Designing a nanobody against a DUF1488 family protein

The target, a DUF1488 family protein from Hyphomicrobiales: MATNPPSDETAAPRFVDCWVSREWRFTLGLDRRTGGRFLSTPVSGAMSAAEFEAYFAISAEEYDRFRADPAAAGPLLELCRLGRADDRRIPENVT

The starting nanobody: QVQLAESGGGLVQPGGSLRLSCSASGGISKIYAMGWYRQAPGKQRELVASILLSSSGITNYADSVKGRFTISRDNVEKRVYLEMNNLKPEDTAVYYCNALSNSAEYWGQGTQVTVSS

Predicted complex (target, then binder):
């Protein structure tokens, strides 16, 4: 019946991927809800072997540095994967 | 459930300064970010600045205010400040405090900032 595609297309994605490091397995981007930058990377749940993408806030300086030198993200990536970066963790769901 | 209270707006001459304050109260334990948006007549609401309330304290600014505005916070009371320096007529707008939780987004009622000779 009558479709209303504009409503789906006006719900712009919150996280906008800007750049990907395949070697270090992370993505850099923009969180449109806060205007901030993020680093995302696959992490594992405590009781699951399956990985899921988790999002972590980073500063504009960190974004520029990791973009220029992805290896510099190594220490942060280790904290993310060990579950020790909750101070940066961005909630993905509002409800 | 979360209530946001802004203060500090007013009339100021170009080149002047103002400091906005916003406090959050109520069910505030899950608020992870706060910030300021502004809306001028006939324009869309735009982000001015944001700050994370975690120990990371990461801030972000709109390009139009970088170097002139500073956001800061008081972690203990879920309060944020916006120090606005070198104000220009184009900064005239209603400024809204915003807070983000895992489940919701909260807005204050707004405070008017007018920069005029």
């Amino acid at each position: 019946m009558a479709t209303n595609p504009p409503s789906d297309e006006t719900a712009a994605p919150r996280f906008v991927d800007c750049w990907v490091s395949r070697e270090w397995r992370f993505t850099l981007g923009l969180d449109r809800r806060t205007g901030g930058r993020f680093l995302s990377t696959p992490v594992s749940g405590a009781m699951s072997a399956a990985e899921f993408e988790a999002y972590f806030a980073i500063s504009a300086e960190e974004y520029d540095r990791f973009r220029a030198d992805p290896a510099a993200a190594g220490p942060l990536l280790e904290l993310c994967r060990l579950g020790r970066a909750d101070d940066r963790r961005i909630p993905e769901n509002v409800t | 459930q979360v209530q946001l209270a802004e203060s500090g707006g007013g009339l100021v001459q170009p080149g002047g300064s103002l400091r906005l304050s916003c406090s959050a109260s109520g069910g505030i334990s899950k608020i992870y970010a706060m910030g300021w948006y502004r809306q001028a007549p006939g324009k869309q609401r735009e982000l001015v600045a944001s700050i994370l309330l975690s120990s990371s304290g990461i801030t972000n600014y709109a390009d139009s205010v970088k170097g002139r505005f500073t956001i800061s916070r008081d972690n203990v009371e879920k309060r944020v400040y916006l120090e606005m320096n070198n104000l220009k007529p184009e900064d005239t707008a209603v400024y809204y405090c915003n807070a983000l939780s895992n489940s919701a987004e909260y807005w204050g009622q707004g405070t008017q900032v007018t920069v005029s000779s």

The site is mostly target loops, around Arg14, Arg33 to Thr34 and Asp87 to Pro91, with strand residues Gly35, Gly36 and Ala57. The nanobody meets it with all three CDRs and some framework, numbered here sequentially and not by an antibody scheme. All structures and effects come from computation, with nothing measured by experiment. Mutated residues are always the binder's.

1. Q: What happens when Ser54 in CDR2 changes to Ala?

A: The variant is predicted to bind worse. Ser54 lies against the target's Asp87 and hydrogen bonds to its backbone. Alanine lacks the hydroxyl, which may explain why no reliable pose emerges.

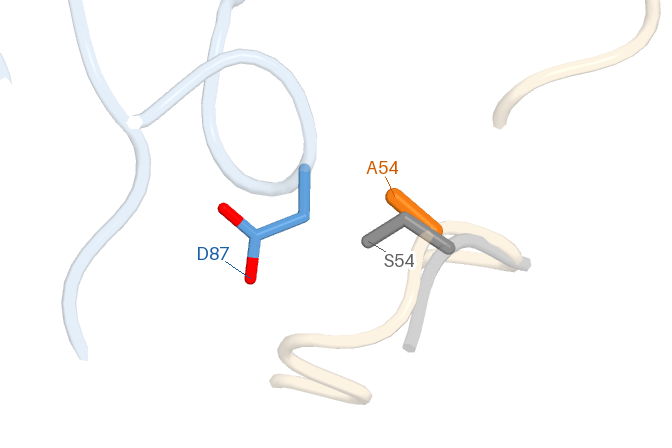
Ser54 to Ala overlaid on the earlier pose near Asp87, with the old side chain gray, the new one orange and target residues blue. These views use one predicted model apiece and draw its polar contacts as dashes; the text counts only contacts that most of the models share.

2. Q: How do Tyr32 to Leu, Ile58 to Ala, Leu100 to Ile and Asn102 to His fare together?

A: They rank worse. In CDR1, Tyr32 hydrogen bonds to target Arg14, which leucine's side chain cannot do. The other original residues rest against the target's Ala57, Ile58, Arg33 and Pro91. The new pose is uncertain, and no single mutation can be blamed.

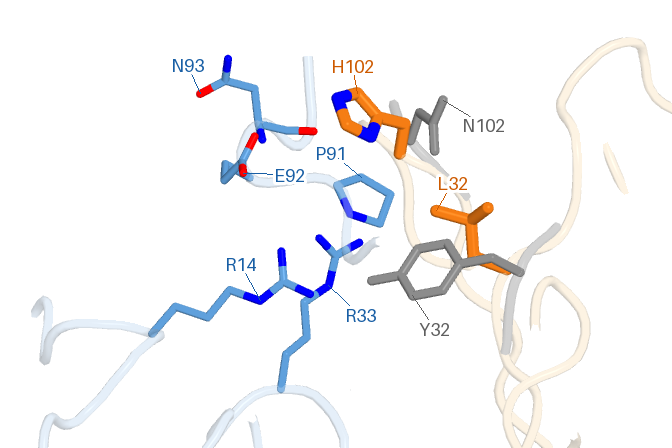
Asn102 to His and Tyr32 to Leu on the earlier pose, near target Arg14, Arg33 and Pro91.

3. Q: What about Ser56 to Phe in CDR2?

A: The predicted effect is negative. Ser56 only grazes target Asp87 and Arg88. A bulky, nonpolar ring may suit that charged loop poorly, though the model is too uncertain to show how.

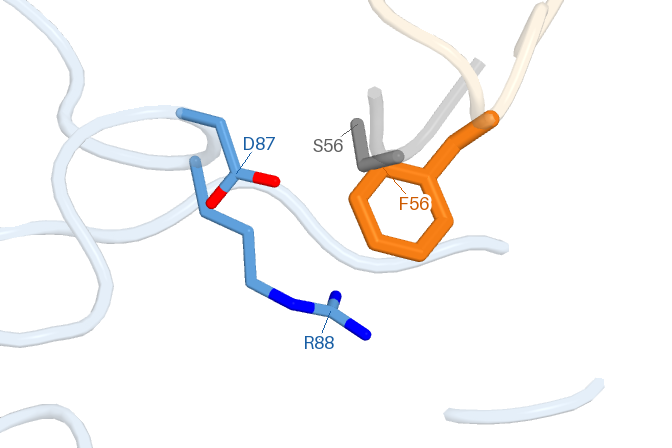
Ser56 to Phe beside target Asp87 and Arg88.

4. Q: What follows from Leu52 to Tyr, Ser54 to Ala and Ser56 to Ala in CDR2, with Ser103 to Lys in CDR3?

A: The variant ranks far better and becomes the running best. Leu52 hardly reaches target Ala57, whereas Tyr52 hydrogen bonds to Asp31 and Thr34 and nestles against Thr34, Ala57 and Ile90. Ala54 gives up its bond to target Asp87, but Ala56 gains a backbone-to-backbone bond there. Lys103 stays peripheral. Tyrosine, with both a ring and a hydroxyl, is the likeliest contributor, although it is not isolated here.

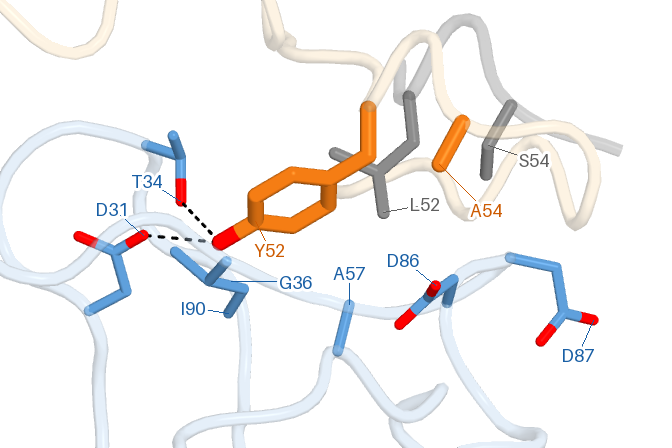
Leu52 to Tyr and Ser54 to Ala among target Asp31, Thr34, Ala57, Asp87 and Ile90.

5. Q: And Tyr32 to Asp, Ala56 to Lys and Asn102 to Ile?

A: This is a better predicted binder, and all three mutations are carried forward. Asp32 turns the hydrogen bond with target Arg14 into a salt bridge, keeping contact with Pro91 but losing Ile90. Lys56 retains the backbone bond to Asp87 and also lies along Arg88, despite their like charges. In CDR3, Ile102 extends the contact from Pro91 to Glu92. The gain belongs to the set.

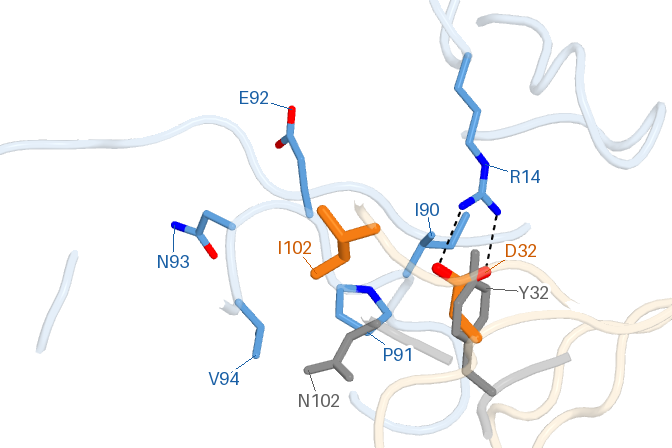
Tyr32 to Asp and Asn102 to Ile near target Arg14, Pro91 and Glu92.

6. Q: What if Asp32 to Tyr, Tyr52 to Leu and Lys56 to Ser restore those starting residues?

A: The variant is predicted to bind far worse, with no dependable pose. It gives up the charge that pairs with target Arg14, the hydroxyl that reaches Asp31 and Thr34, and the long side chain beside Arg88.

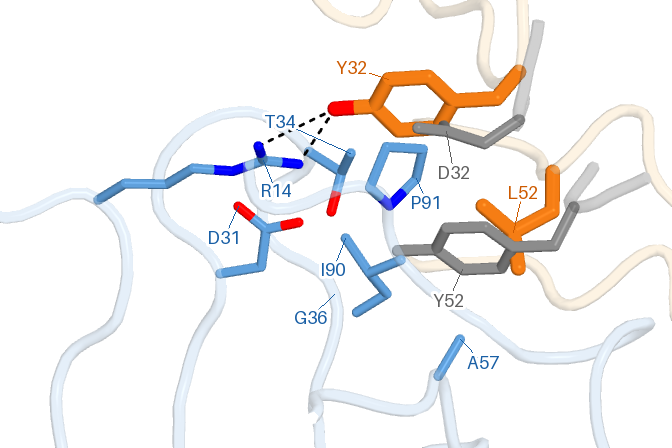
Tyr52 to Leu and Asp32 to Tyr near target Arg14, Asp31 and Thr34.

7. Q: How does Ile58 to Ser in CDR2 fare?

A: It ranks far worse, and its placement is unresolved. The binder's Ile58 sits against the target's Ala57 and Ile58. A small polar serine presumably cannot cover that hydrophobic patch.

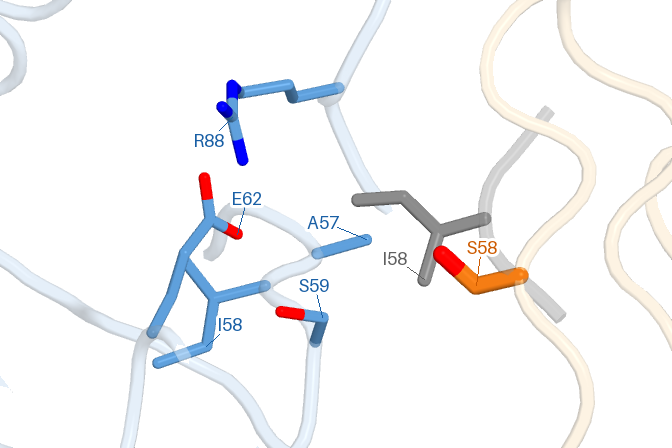
Ile58 to Ser beside the target's Ala57 and Ile58.

8. Q: What does Tyr52 to Ser do by itself?

A: The predicted effect is strongly negative, and the pose becomes unreliable. Serine keeps a hydroxyl but probably cannot reach target Asp31 and Thr34, and it has no ring to lay against Ala57 and Ile90. This variant shows on its own how much the model depends on position 52.

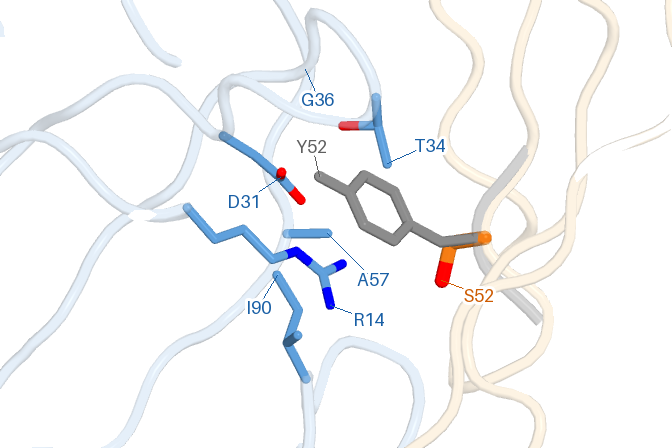
Tyr52 to Ser on the earlier pose, near target Asp31, Thr34, Ala57 and Ile90.

9. Q: What comes of Ser55 to Arg in CDR2?

A: It is a much poorer predicted binder. Ser55 makes a backbone-to-backbone hydrogen bond with target Asp87. Arg55 still touches Asp87, but loses that bond and forms no salt bridge. The loop's fit may matter more here than an opposite charge.

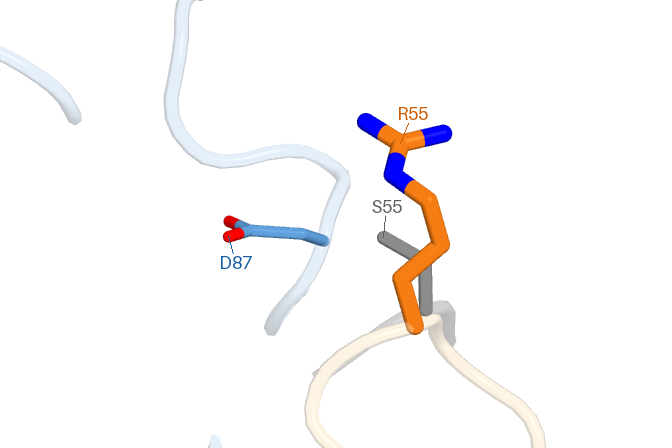
Ser55 to Arg beside target Asp87.

10. Q: How about Tyr52 to Gln, Lys103 to Arg and Glu105 to Thr?

A: Together they rank far worse, leaving no trustworthy pose. Glutamine can hydrogen bond but lacks tyrosine's broad ring, and threonine cannot keep the salt bridge from Glu105 in CDR3 to target Arg33. Lys103 has no stable contact to lose.

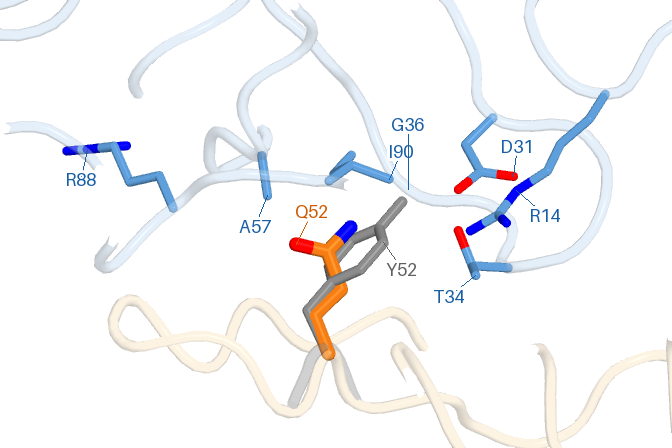
Tyr52 to Gln on the earlier pose, near target Asp31, Thr34 and Ile90.

11. Q: What results from Asp32 to Ser, Ser50 to Glu, Ser55 to Ala and Glu105 to Val?

A: Predicted binding is far worse, and the docking is uncertain. The charges that pair with target Arg14 and Arg33 both disappear. Ser50 in CDR2 hydrogen bonds to the backbone of target Thr34, where glutamate may be too large. Ser55 bonds through its backbone, so alanine's part is unclear.

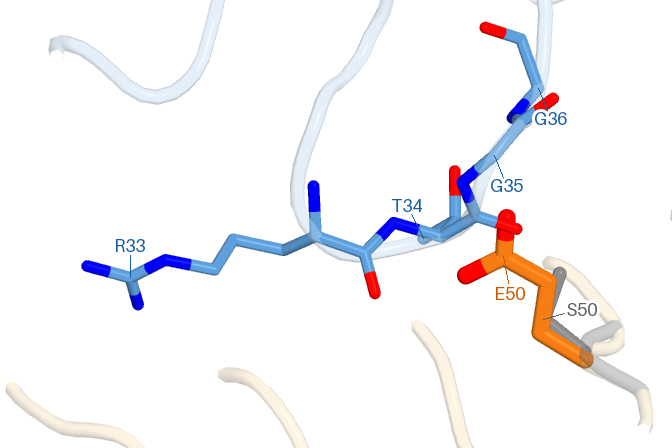
Ser50 to Glu on the earlier pose, beside target Arg33 to Gly36.

12. Q: How does CDR2 respond to Tyr52 to Trp, Ala54 to Asn, Ser55 to Asn and Lys56 to Thr?

A: The variant ranks far worse, without a settled pose. Tryptophan is aromatic but bulkier, and lacks the hydroxyl for target Asp31 and Thr34. The other mutations alter the stretch facing Asp87 and Arg88, so either region could be responsible.

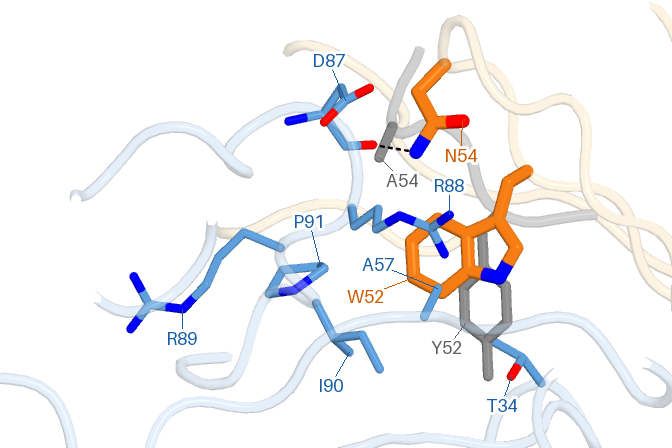
Tyr52 to Trp and Ala54 to Asn near target Thr34, Asp87 and Arg88.

13. Q: What about Ser50 to Arg, Ala54 to Leu, Ser55 to Tyr and Ile102 to Ser?

A: The predicted effect is heavily negative. Large side chains replace small ones close to target Thr34, Asp87 and Arg88, while serine offers less surface to Pro91 and Glu92. Crowding is plausible, but there is no reliable pose to confirm it.

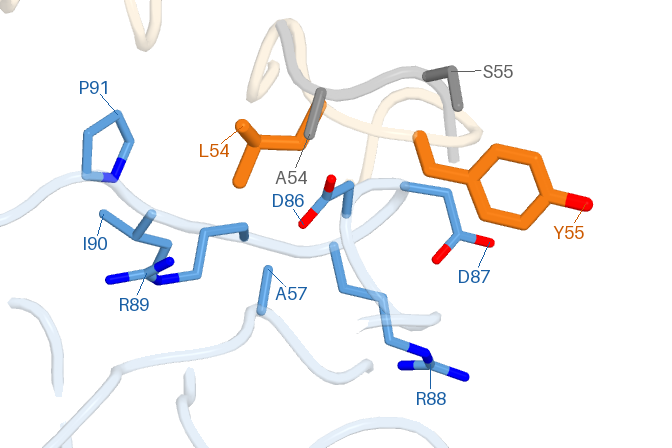
Ser55 to Tyr and Ala54 to Leu on the earlier pose, near target Asp87 and Arg88.

14. Q: What do Ser50 to Asn, Lys56 to Arg, Leu100 to Ala and Glu105 to Asp produce?

A: They give a far poorer predicted binder whose position is uncertain. Ala100 and Asp105 shorten the CDR3 side chains that meet target Arg33. Asn50 may disturb the bond to Thr34, and Arg56 puts a bulkier positive group near Arg88. These effects cannot be separated.

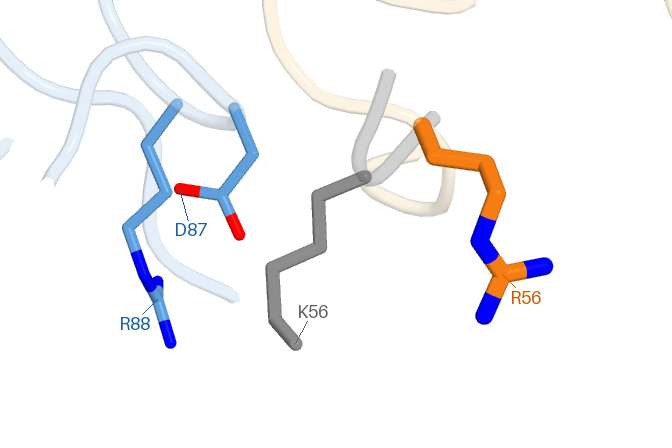
Lys56 to Arg on the earlier pose, beside target Asp87 and Arg88.

15. Q: And Tyr52 to Arg, Ile58 to Tyr, Ser101 to Leu and Ile102 to Val?

A: This variant ranks far worse and yields no convincing pose. It replaces both CDR2 residues that lie against target Ala57, which may be enough. In CDR3, Ser101 only brushes target Arg14, and valine trims the side chain facing Pro91.

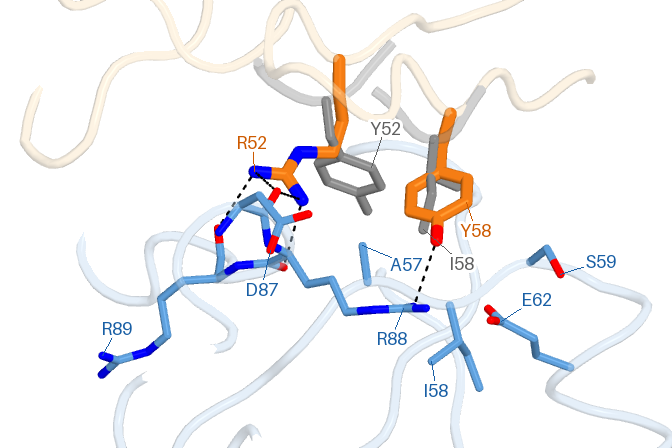
Tyr52 to Arg and Ile58 to Tyr near the target's Ala57, Ile58 and Arg88.

16. Q: What does Asp32 to His do in CDR1?

A: It is predicted to bind better and becomes the running best. His32 hydrogen bonds to target Arg14 in place of the salt bridge and stays against Pro91. Elsewhere, Glu105 loses its salt bridge to target Arg33. Histidine's compact polar ring may fit well, but the contacts do not explain the gain.

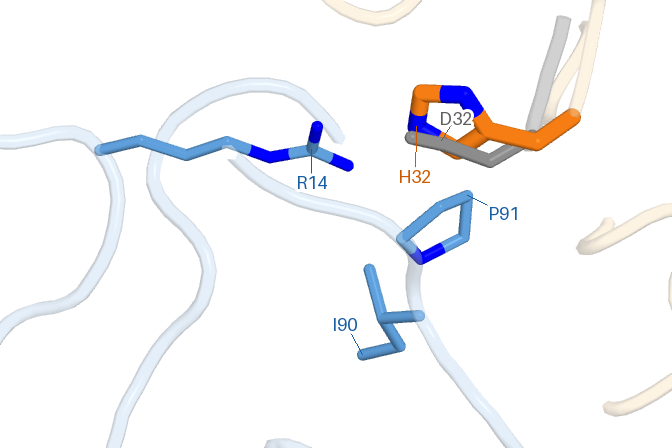
Asp32 to His among target Arg14, Ile90 and Pro91.

17. Q: How do His32 to Tyr, Tyr52 to Leu, Ala54 to Ser and Lys56 to Ser fare?

A: They rank far worse, and the binder shifts. Tyr32 keeps contact with target Pro91 but makes no bond to Arg14, and Leu52 merely skims Ala57. Both serines hydrogen bond to the backbone of Asp87, which apparently does not compensate.

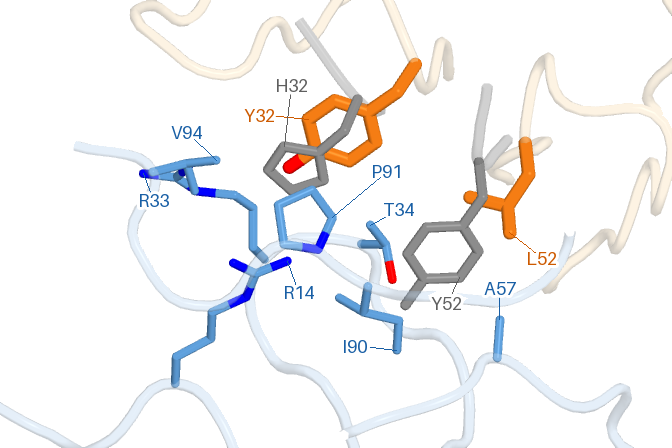
Tyr52 to Leu and His32 to Tyr near target Arg14, Thr34, Ala57 and Pro91.

18. Q: What happens with Tyr52 to Leu, Ala54 to Ser, Lys56 to Ser and Ile102 to Asn?

A: The predicted effect is sharply negative, and the pose moves. Leu52 loses the bonds to target Asp31 and Thr34, Ser56 loosens from Asp87 and Arg88, Asn102 leaves Pro91, and His32 no longer bonds to Arg14. Ser54 regains its bond to Asp87, and new contacts appear with target Gly35, Ser59 and Val94, seemingly to little benefit.

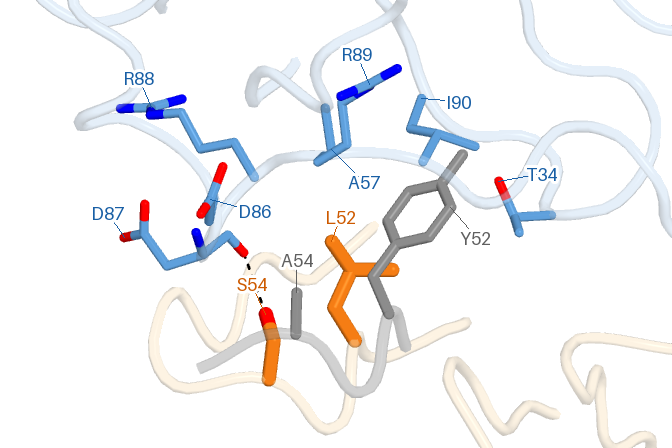
Tyr52 to Leu and Ala54 to Ser near target Thr34, Ala57 and Asp87.

The overall best is variant 16, which ranks far better than the start and has a confidently predicted interface. It carries Tyr32 to His, Leu52 to Tyr, Ser54 to Ala, Ser56 to Lys, Asn102 to Ile and Ser103 to Lys.

Its sequence: QVQLAESGGGLVQPGGSLRLSCSASGGISKIHAMGWYRQAPGKQRELVASIYLASKGITNYADSVKGRFTISRDNVEKRVYLEMNNLKPEDTAVYYCNALSIKAEYWGQGTQVTVSS

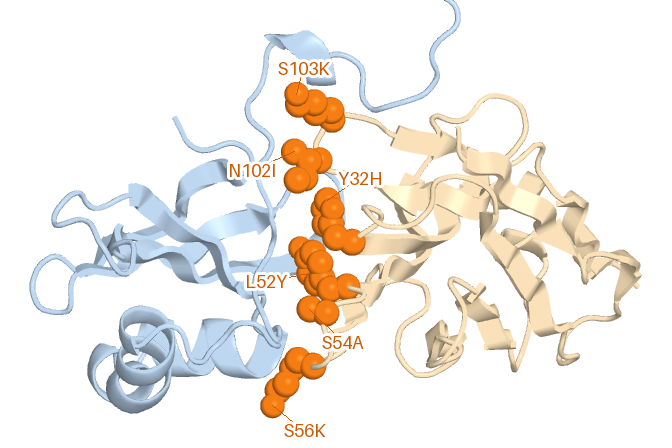
The final complex, with the target pale blue, the binder pale orange and side chains that differ from the start as orange spheres.

What does this target want from a binder? The predictions favor tyrosine at binder position 52, bonding to target Asp31 and Thr34 while covering Ala57 and Ile90, and a hydrophobic isoleucine at 58 against the target's Ala57 and Ile58. At 32 they favor a polar partner for target Arg14, with histidine ahead of aspartate, so a salt bridge is not required.

With less direct evidence, they favor small residues at 50, 54 and 55, Lys56 with its backbone bonded to target Asp87, Leu100 against Arg33 and Ile102 against Pro91. Framework Tyr37, Leu47 and Asn60 meet the target from Arg33 to Gly36, though they are untested. The changes to avoid are replacing Tyr52, putting a small polar residue at 58, and introducing bulky side chains such as Arg55 or Phe56 beside the target's Asp87 loop.